# A nanobody against a Streptobacillus UPF0033 domain

The surface covered by this nanobody comprised part of a β-sheet, an adjoining loop and the side of a helix on a UPF0033 domain-containing protein from Streptobacillus. All structures and outcomes described here were predicted by computer, and none was measured.

Target sequence: MIEECFGEICPIPFLKFEKIFKEINTGENFTIIVDHSCAKVKIENFCKNKNIRFKIFEPINGIWEITVWK

Starting nanobody: DVQLVESGGGLVQAGGSLRVSCAASGRTSSIYAMGWFRQAPGKEREFVAAINLSTGTTYYADSVKGRFTISRDSAKNTVYLQMNSLKPEDTAVYYCAAAGATRDSDGGYYAYYEYWGQGTQVTVSS

This is the structural model for those sequences.
Amino acid sequence: MIEECFGEICPIPFLKFEKIFKEINTGENFTIIVDHSCAKVKIENFCKNKNIRFKIFEPINGIWEITVWK
Amino acid sequence: DVQLVESGGGLVQAGGSLRVSCAASGRTSSIYAMGWFRQAPGKEREFVAAINLSTGTTYYADSVKGRFTISRDSAKNTVYLQMNSLKPEDTAVYYCAAAGATRDSDGGYYAYYEYWGQGTQVTVSS
């Protein structure tokens, strides 16, 4: 599952991230794509603080693919 | 490790088309994404296009959008860059890159363009 948040400013991408994370089941994953650093940092910190497995890839400068496993 | 080999470069007239290929070998199961960068003489290397091998999501630099298409053949661990409507400013050495290294920082994993090919020359004459 991929959620694209191009052009969306904080807090919108983080709220979408939280909703998707609540809705998926244990053992599932999803990818959210953001293009604002504040959104990337919020999602990254949420995952670190809750010990959630994640991966971040920056395919082009200023775009972040964040994959999260539940 | 991962080895990347580019091919298909050459000389083409402005307005023409060319397709370059990048074959990946080695520990290719660890590759998350592959992309193309280019470097013209006296300029810094710049991003051209990329594809996420898991999701199929593609990305393009503004300067090539609508003219270049990145694609893949997952059966052969190969990515392609189809270059149409070529301009003299597209002249460069084109490098294939792969993101497969994961760096753990504070419990996270980070993927970067770690592996690079030797490059293939594309020359567009006016």

Residues are numbered sequentially along each chain, without an antibody numbering scheme. Initially, the binder's CDR3 loop ran along target residues Phe54 to Pro59, CDR2 faced target Glu65, and CDR1 met target Lys55 and Phe57. Each candidate carried substitutions in the reference, the best design up to that point, and was compared with it.

## The CDR1 and CDR2 contacts

When Tyr32Ser + Thr55Ser was applied, predicted binding persisted essentially unchanged, and the starting design remained the reference. Binder Tyr32 had rested against target Lys55, and binder Thr55 against target Ile2. The shorter serines scarcely reached these partners, suggesting that neither contact was essential.

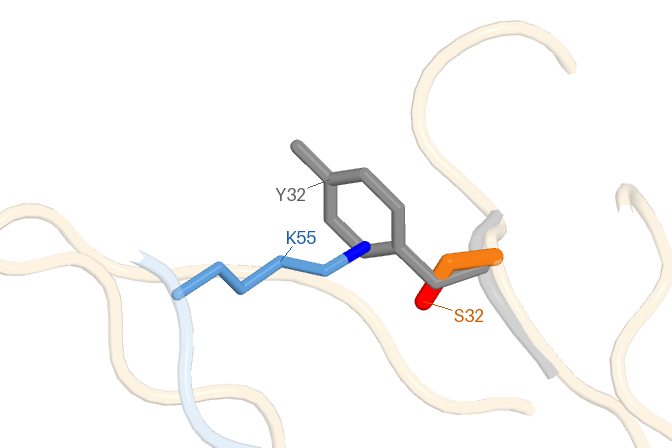
Tyr32Ser near target Lys55, with the old side chain gray, the new one orange and target residues blue, as in all close-ups. The close-ups each come from a single predicted structure, whose polar contacts are dashed; only those that persist from model to model count as bonds in the text.

Given Asn52Tyr, predicted binding dropped sharply. The binder's asparagine had lain against target Glu65 and hydrogen-bonded to it, whereas the candidate could not be placed reliably on the target. A tyrosine ring was probably too large for this space.

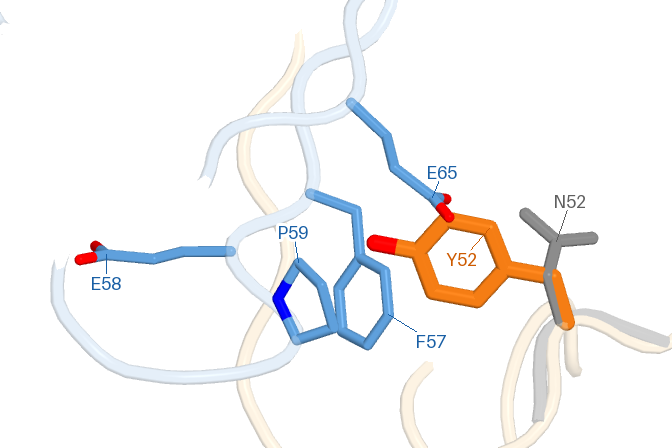
Asn52Tyr, laid onto the earlier pose, with target Phe57, Glu58, Pro59 and Glu65.

## CDR3 along the target strand

In the Gly108Leu + Tyr109Phe candidate, the modelled hold on the target was weaker and the pose uncertain. In CDR3, Gly108 had only grazed target Phe54, while Tyr109 had packed on target Lys55 and made backbone hydrogen bonds to Phe54 and Ile56. Either substitution might have disturbed this strand-like pairing.

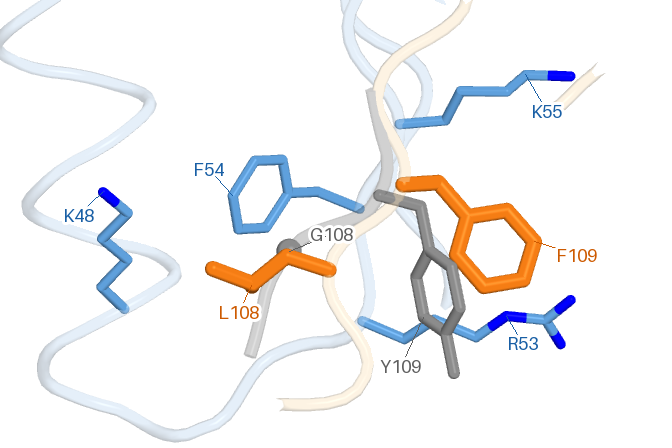
Gly108Leu + Tyr109Phe with target Lys48, Arg53, Phe54 and Lys55.

Gly108Ile alone behaved as a compromised binder in the model, again without a dependable pose. Glycine permits backbone angles that β-branched isoleucine resists, so the loop may have been strained just before it paired with the target.

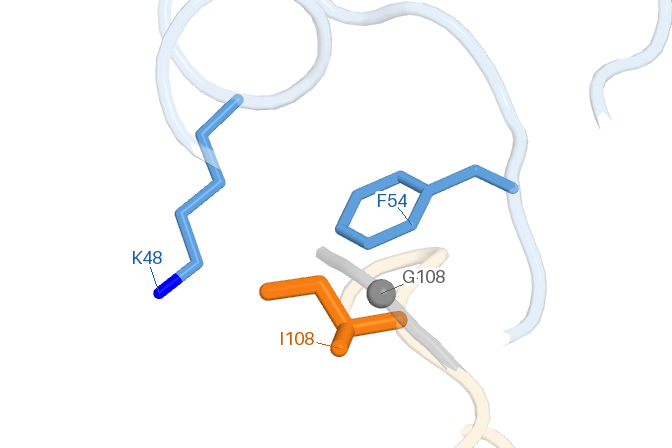
Gly108Ile with target Lys48 and Phe54.

There was reason to expect that Tyr110Asp + Tyr113Phe made binding much weaker, and no clear pose emerged. Binder Tyr110 had hydrogen-bonded to target Glu44 and packed on Glu44, Phe54 and Ile56. Binder Tyr113 had covered target Phe57 and Pro59 and hydrogen-bonded to the Pro59 backbone. Aspartate would bring a negative charge toward Glu44, while phenylalanine lacks the hydroxyl, so either could have been responsible.

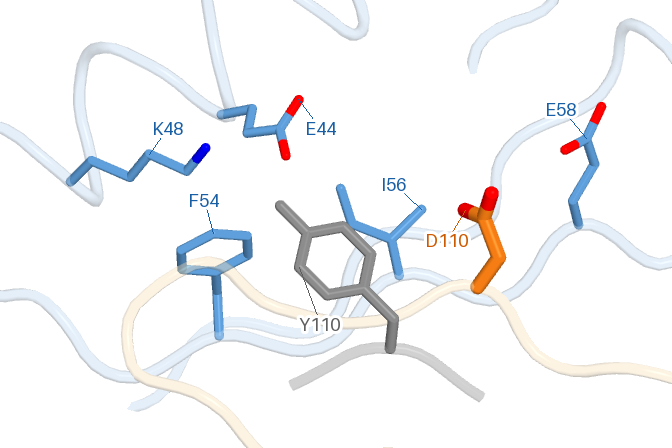
Tyr110Asp with target Glu44, Lys48, Phe54, Ile56 and Glu58.

With Tyr113Asp alone, contact with the target was expected to weaken greatly. Although the resulting arrangement was uncertain, a short, charged side chain seemed a poor replacement for a ring that both covered target Phe57 and Pro59 and donated a hydrogen bond.

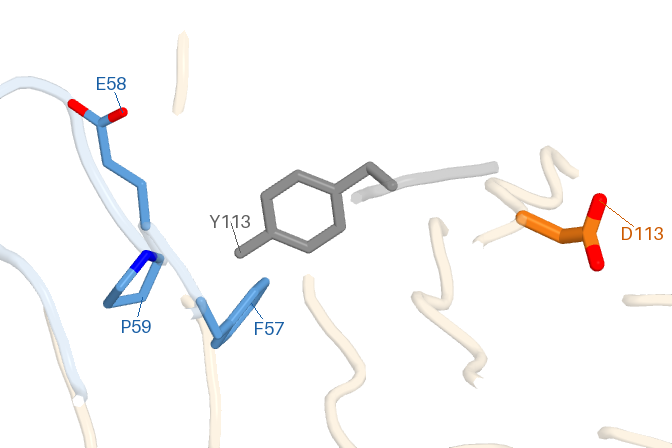
Tyr113Asp, laid onto the earlier pose, with target Phe57, Glu58 and Pro59.

Computed binding with Tyr109Val + Tyr113Phe fell steeply, leaving no trustworthy pose. Valine could in principle keep the backbone bonds of binder position 109, but would cover less of target Lys55. Phenylalanine again removed the hydroxyl that could bond to the Pro59 backbone, a plausible shared cause that neither candidate isolated.

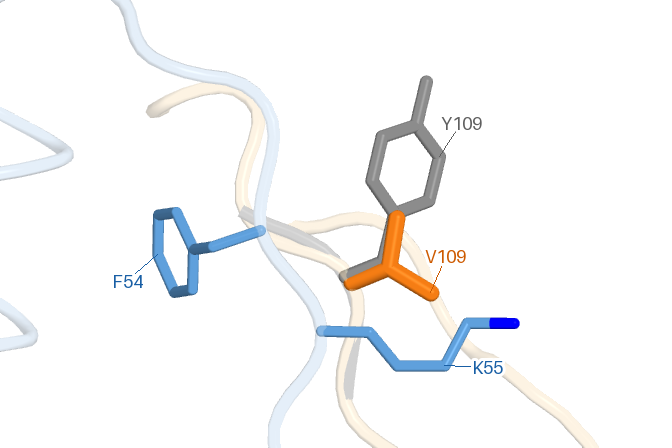
Tyr109Val with target Phe54 and Lys55.

## Tyrosines facing target Glu65 and Glu44

The Tyr59Val candidate had a weaker predicted hold and no settled position on the target. In CDR2, Tyr59 had packed against target Pro59, Ile60 and Glu65 while hydrogen-bonding to Glu65. Valine kept the hydrophobic character but presumably lacked the reach and polar tip to do both jobs.

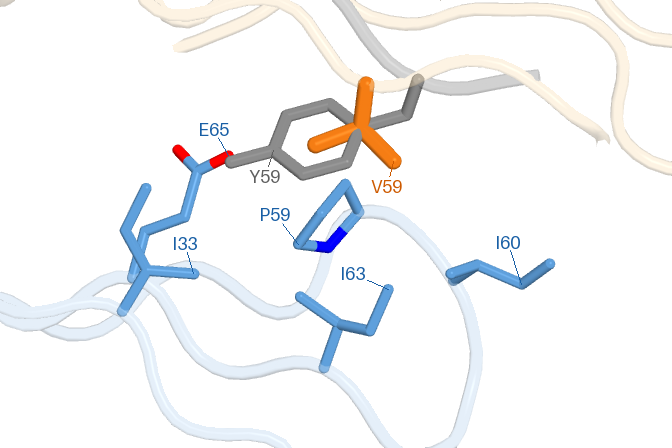
Tyr59Val with target Ile33, Pro59, Ile60, Ile63 and Glu65.

Tyr110Arg behaved in the model as a binder equivalent to the reference and was not retained. Arginine replaced the hydrogen bond to target Glu44 with a salt bridge and still lay against Phe54, but lost the packing on Ile56. Elsewhere, binder Ala101 reached target Lys55, and binder Asp106 came close to the like-charged Glu44. Gains and losses apparently cancelled.

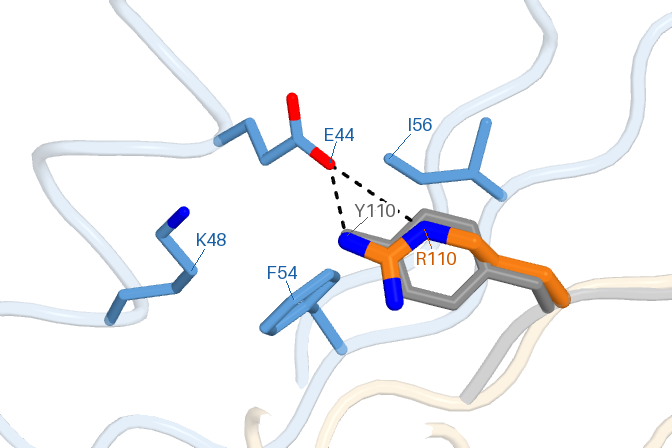
Tyr110Arg with target Glu44, Lys48, Phe54 and Ile56.

## Around target Phe57 and Lys48

Ala33Gly + Ala111Phe was expected to make binding stronger, and this candidate became the reference. Both binder alanines had touched target Phe57. Gly33 in CDR1 now hardly did, while Phe111 in CDR3 packed on both Lys55 and Phe57, kept the backbone bond to Ile56 and added one to Glu58. Removing a methyl group may have made room for the ring, though the substitutions were not tried separately.

Binder Asn52 also reached target Phe57, while binder Thr55 left target Ile2. Binder Asp104 formed a salt bridge with target Lys48 but approached the like-charged Glu44.

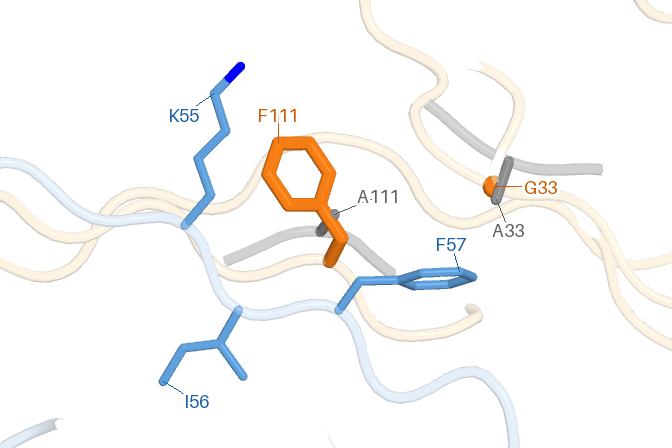
Ala33Gly + Ala111Phe with target Lys55, Ile56 and Phe57.

When Asp106Ala + Tyr113Leu was applied, predicted binding weakened severely and the pose became unreliable. In the reference, binder Asp106 packed on target Lys48 and formed a salt bridge with it. Alanine removed that charge, and leucine removed the ring and hydroxyl facing target Phe57 and Pro59. Both losses may have mattered.

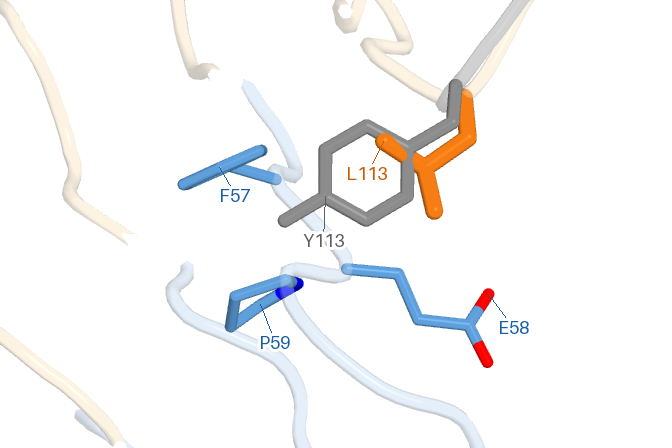
Tyr113Leu with target Phe57, Glu58 and Pro59.

Given Gly108Met, computed binding stayed level, and the reference was kept. Methionine packed on target Phe54, and the repulsive approach of binder Asp104 to target Glu44 disappeared, but binder Tyr109 lost its backbone bond to Phe54. An unbranched chain may have fitted more easily than isoleucine or leucine, although those were tried in an earlier reference.

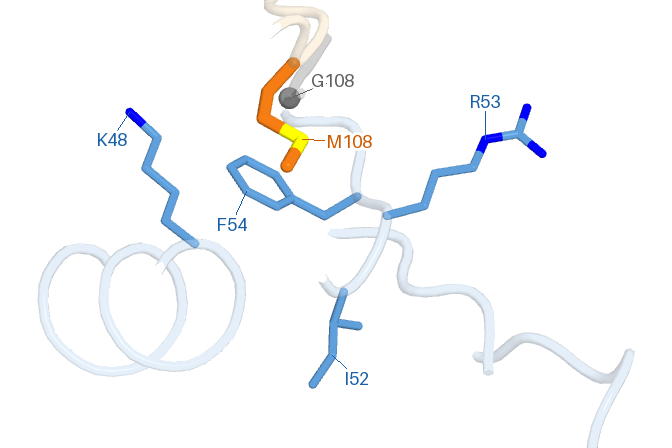
Gly108Met with target Lys48, Ile52, Arg53 and Phe54.

In the Gly33Thr + Asp106Val + Tyr110Arg candidate, the predicted hold was far weaker, with no convincing pose. Threonine added bulk near target Phe57, valine removed the salt bridge to target Lys48, and arginine replaced a tyrosine that now hydrogen-bonded to both Glu44 and Lys48. Arginine had been tolerated earlier, but might have suited Lys48 less well without the compensating aspartate.

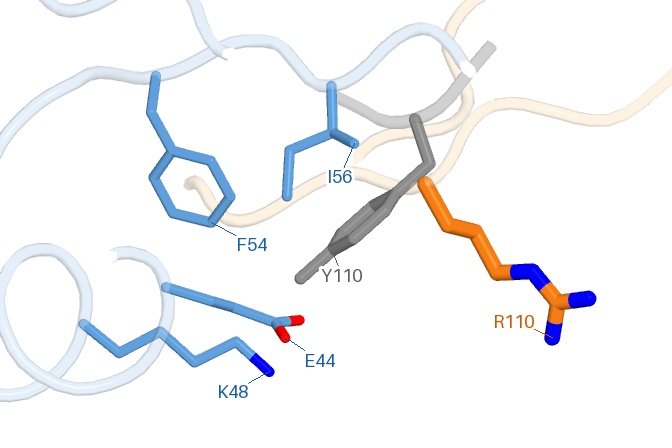
Tyr110Arg, laid onto the earlier pose, with target Glu44, Lys48, Phe54 and Ile56.

Tyr32Phe + Ala99Gly + Tyr113Leu behaved as a badly compromised binder in the model and could not be positioned with confidence. All three original residues had packed on target Phe57, with binder Tyr32 also touching Lys55. The repeated loss of binder Tyr113 was a likely contributor, but the other substitutions could not be excluded.

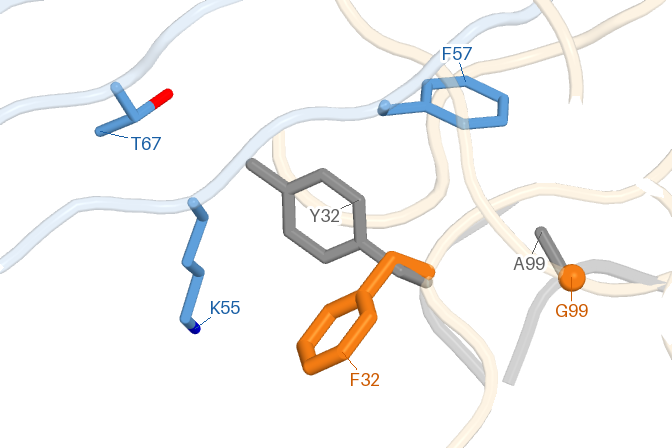
Tyr32Phe + Ala99Gly, laid onto the earlier pose, with target Lys55, Phe57 and Thr67.

## The sheet face and its margins

There was reason to expect that Thr57Ile strengthened binding, and it was carried into the reference. This CDR2 threonine had only brushed target Ile2 and Glu65. Isoleucine packed on both and on target Thr31 and Ile33, so a larger nonpolar side chain appeared to suit this partly hydrophobic patch. Binder Thr55 also gained a hydrogen bond to Glu65, and binder Tyr59 reached target Ile33.

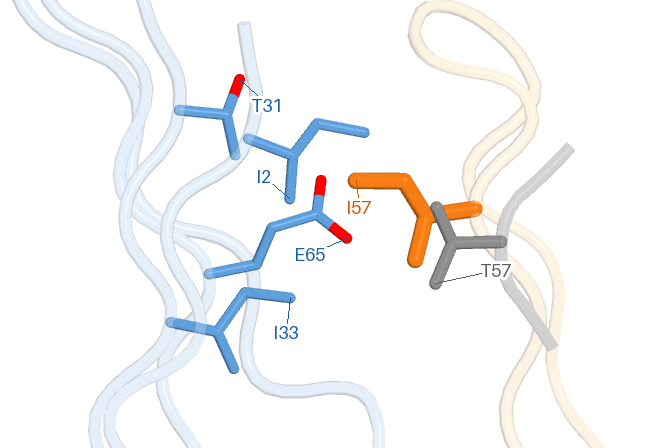
Thr57Ile with target Ile2, Thr31, Ile33 and Glu65.

With Gly33Asp + Gly108Phe, contact was predicted to weaken greatly, and no reliable pose remained. The binder's glycines had made only marginal contact with target Phe57 and Phe54, respectively. A charge beside Phe57 or a rigid ring beside Phe54 could each have disrupted the fit.

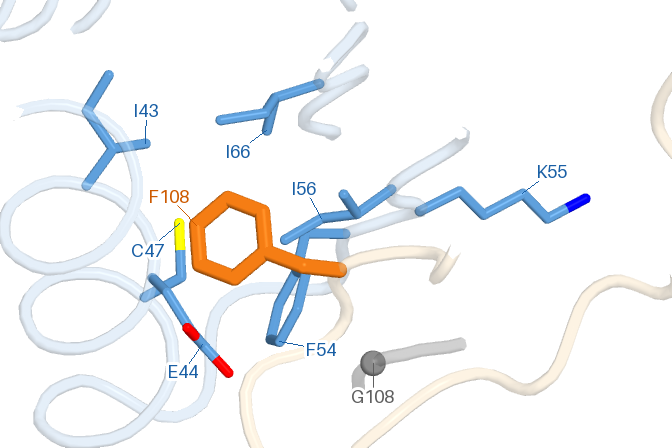
Gly108Phe, laid onto the earlier pose, with target Ile43, Glu44, Cys47, Phe54, Lys55, Ile56 and Ile66.

Predicted binding with Ser54Asn stayed level, so the reference stood. Neither residue made a lasting target contact from this CDR2 position, and binder Tyr59 lost its contact with target Ile33 at no evident cost.

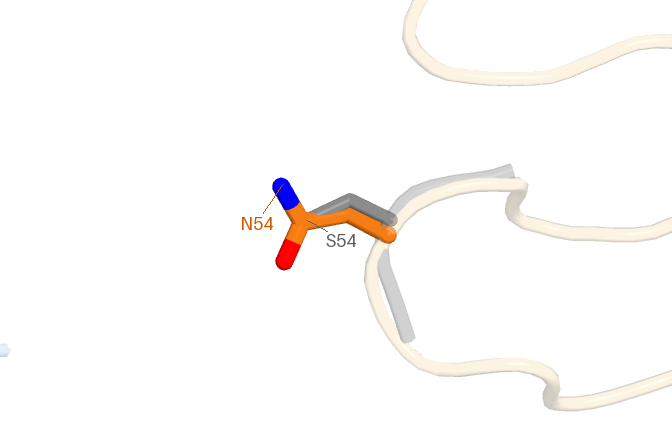
Ser54Asn, with no target residue close enough to be drawn.

In the Asn52Ser + Leu53Phe + Ser54Asn candidate, the modelled hold was stronger, making it the new reference. Binder Ser52 kept the packing on target Phe57 and the hydrogen bond to Glu65, and binder Asn54 now hydrogen-bonded to target Thr31 and Thr67. Binder position 53 made no steady contact before or after. Since Ser54Asn alone had been neutral, its neighbors may have repositioned the loop to bring it within reach.

Binder Thr55 also gained packing on target Ile2 and Glu65, and binder Tyr59 on Ile63. Binder Ile57, however, lost its packing on target Ile2, Ile33 and Glu65.

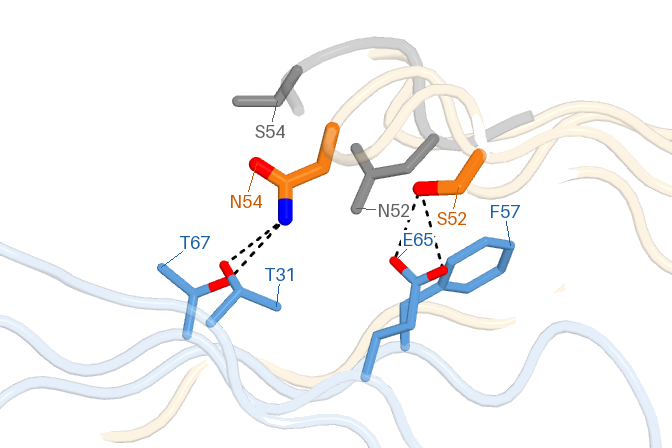
Asn52Ser + Ser54Asn with target Thr31, Phe57, Glu65 and Thr67.

Ala50Asp + Asn54Leu behaved as a much poorer binder in the prediction and adopted a different pose. Binder Ala50 had lain at the fringe of target Pro59, whereas Asp50 formed a salt bridge with Lys48. Binder Leu54 lost the hydrogen bonds to Thr31 and Thr67 and found no stable partner. That loss, or a charge near Pro59, may have disfavored the original pose.

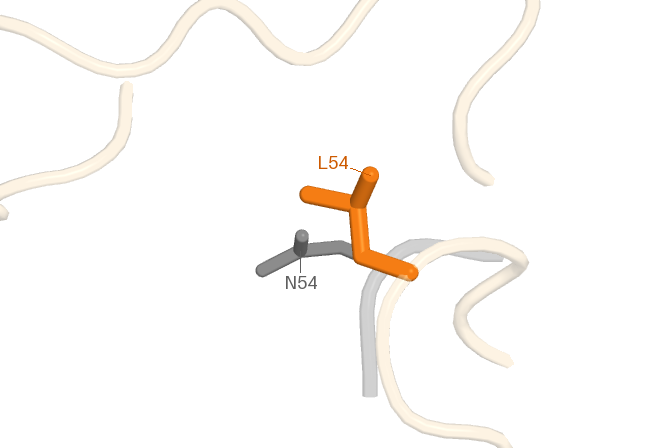
Asn54Leu, with the old binder laid onto the new pose and no target residue close enough to be drawn.

## What the target asks of a binder

The best design carried Ala33Gly + Asn52Ser + Leu53Phe + Ser54Asn + Thr57Ile + Ala111Phe. It had a confidently modelled interface and was predicted to bind far better than the start.

Final nanobody: DVQLVESGGGLVQAGGSLRVSCAASGRTSSIYGMGWFRQAPGKEREFVAAISFNTGITYYADSVKGRFTISRDSAKNTVYLQMNSLKPEDTAVYYCAAAGATRDSDGGYYFYYEYWGQGTQVTVSS

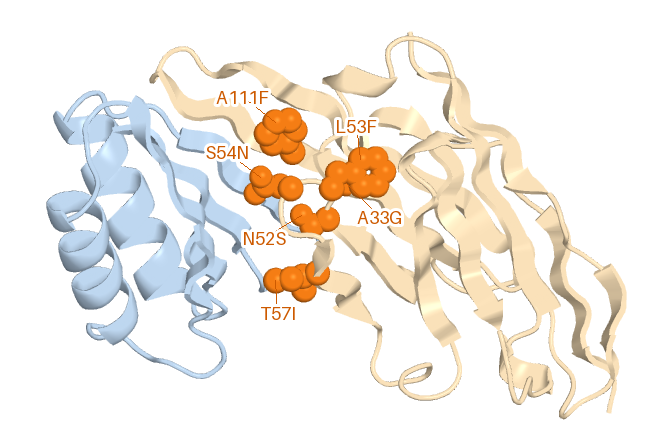
The final complex, with the target pale blue, the binder pale orange and side chains that differ from the start as orange spheres.

The predictions favored a CDR3 whose residues 109 and 111 paired by backbone bonds with target Phe54 and Ile56. Target Phe57 was the center of the packing, best covered by binder Phe111, accompanied by Gly33, and by Tyr113, which also bonded to the Pro59 backbone. At the helix, binder Asp106 complemented target Lys48, while position 110 accepted tyrosine or, in the starting design, arginine opposite Glu44.

In CDR2, the predictions favored a small polar residue at 52 and tyrosine at 59, both bonding to target Glu65, with Asn54 positioned to reach target Thr31 and Thr67. Isoleucine helped at binder position 57, although most of its contacts later disappeared.

The clearest things to avoid were a large ring at binder position 52, valine at 59, isoleucine at 108 and aspartate at 113. Every candidate lacking Tyr113 fared much worse. Replacing Asp106, enlarging Gly33 or introducing aspartate at 50 or 110 also appeared unfavorable, but these were seen only in combination with other substitutions.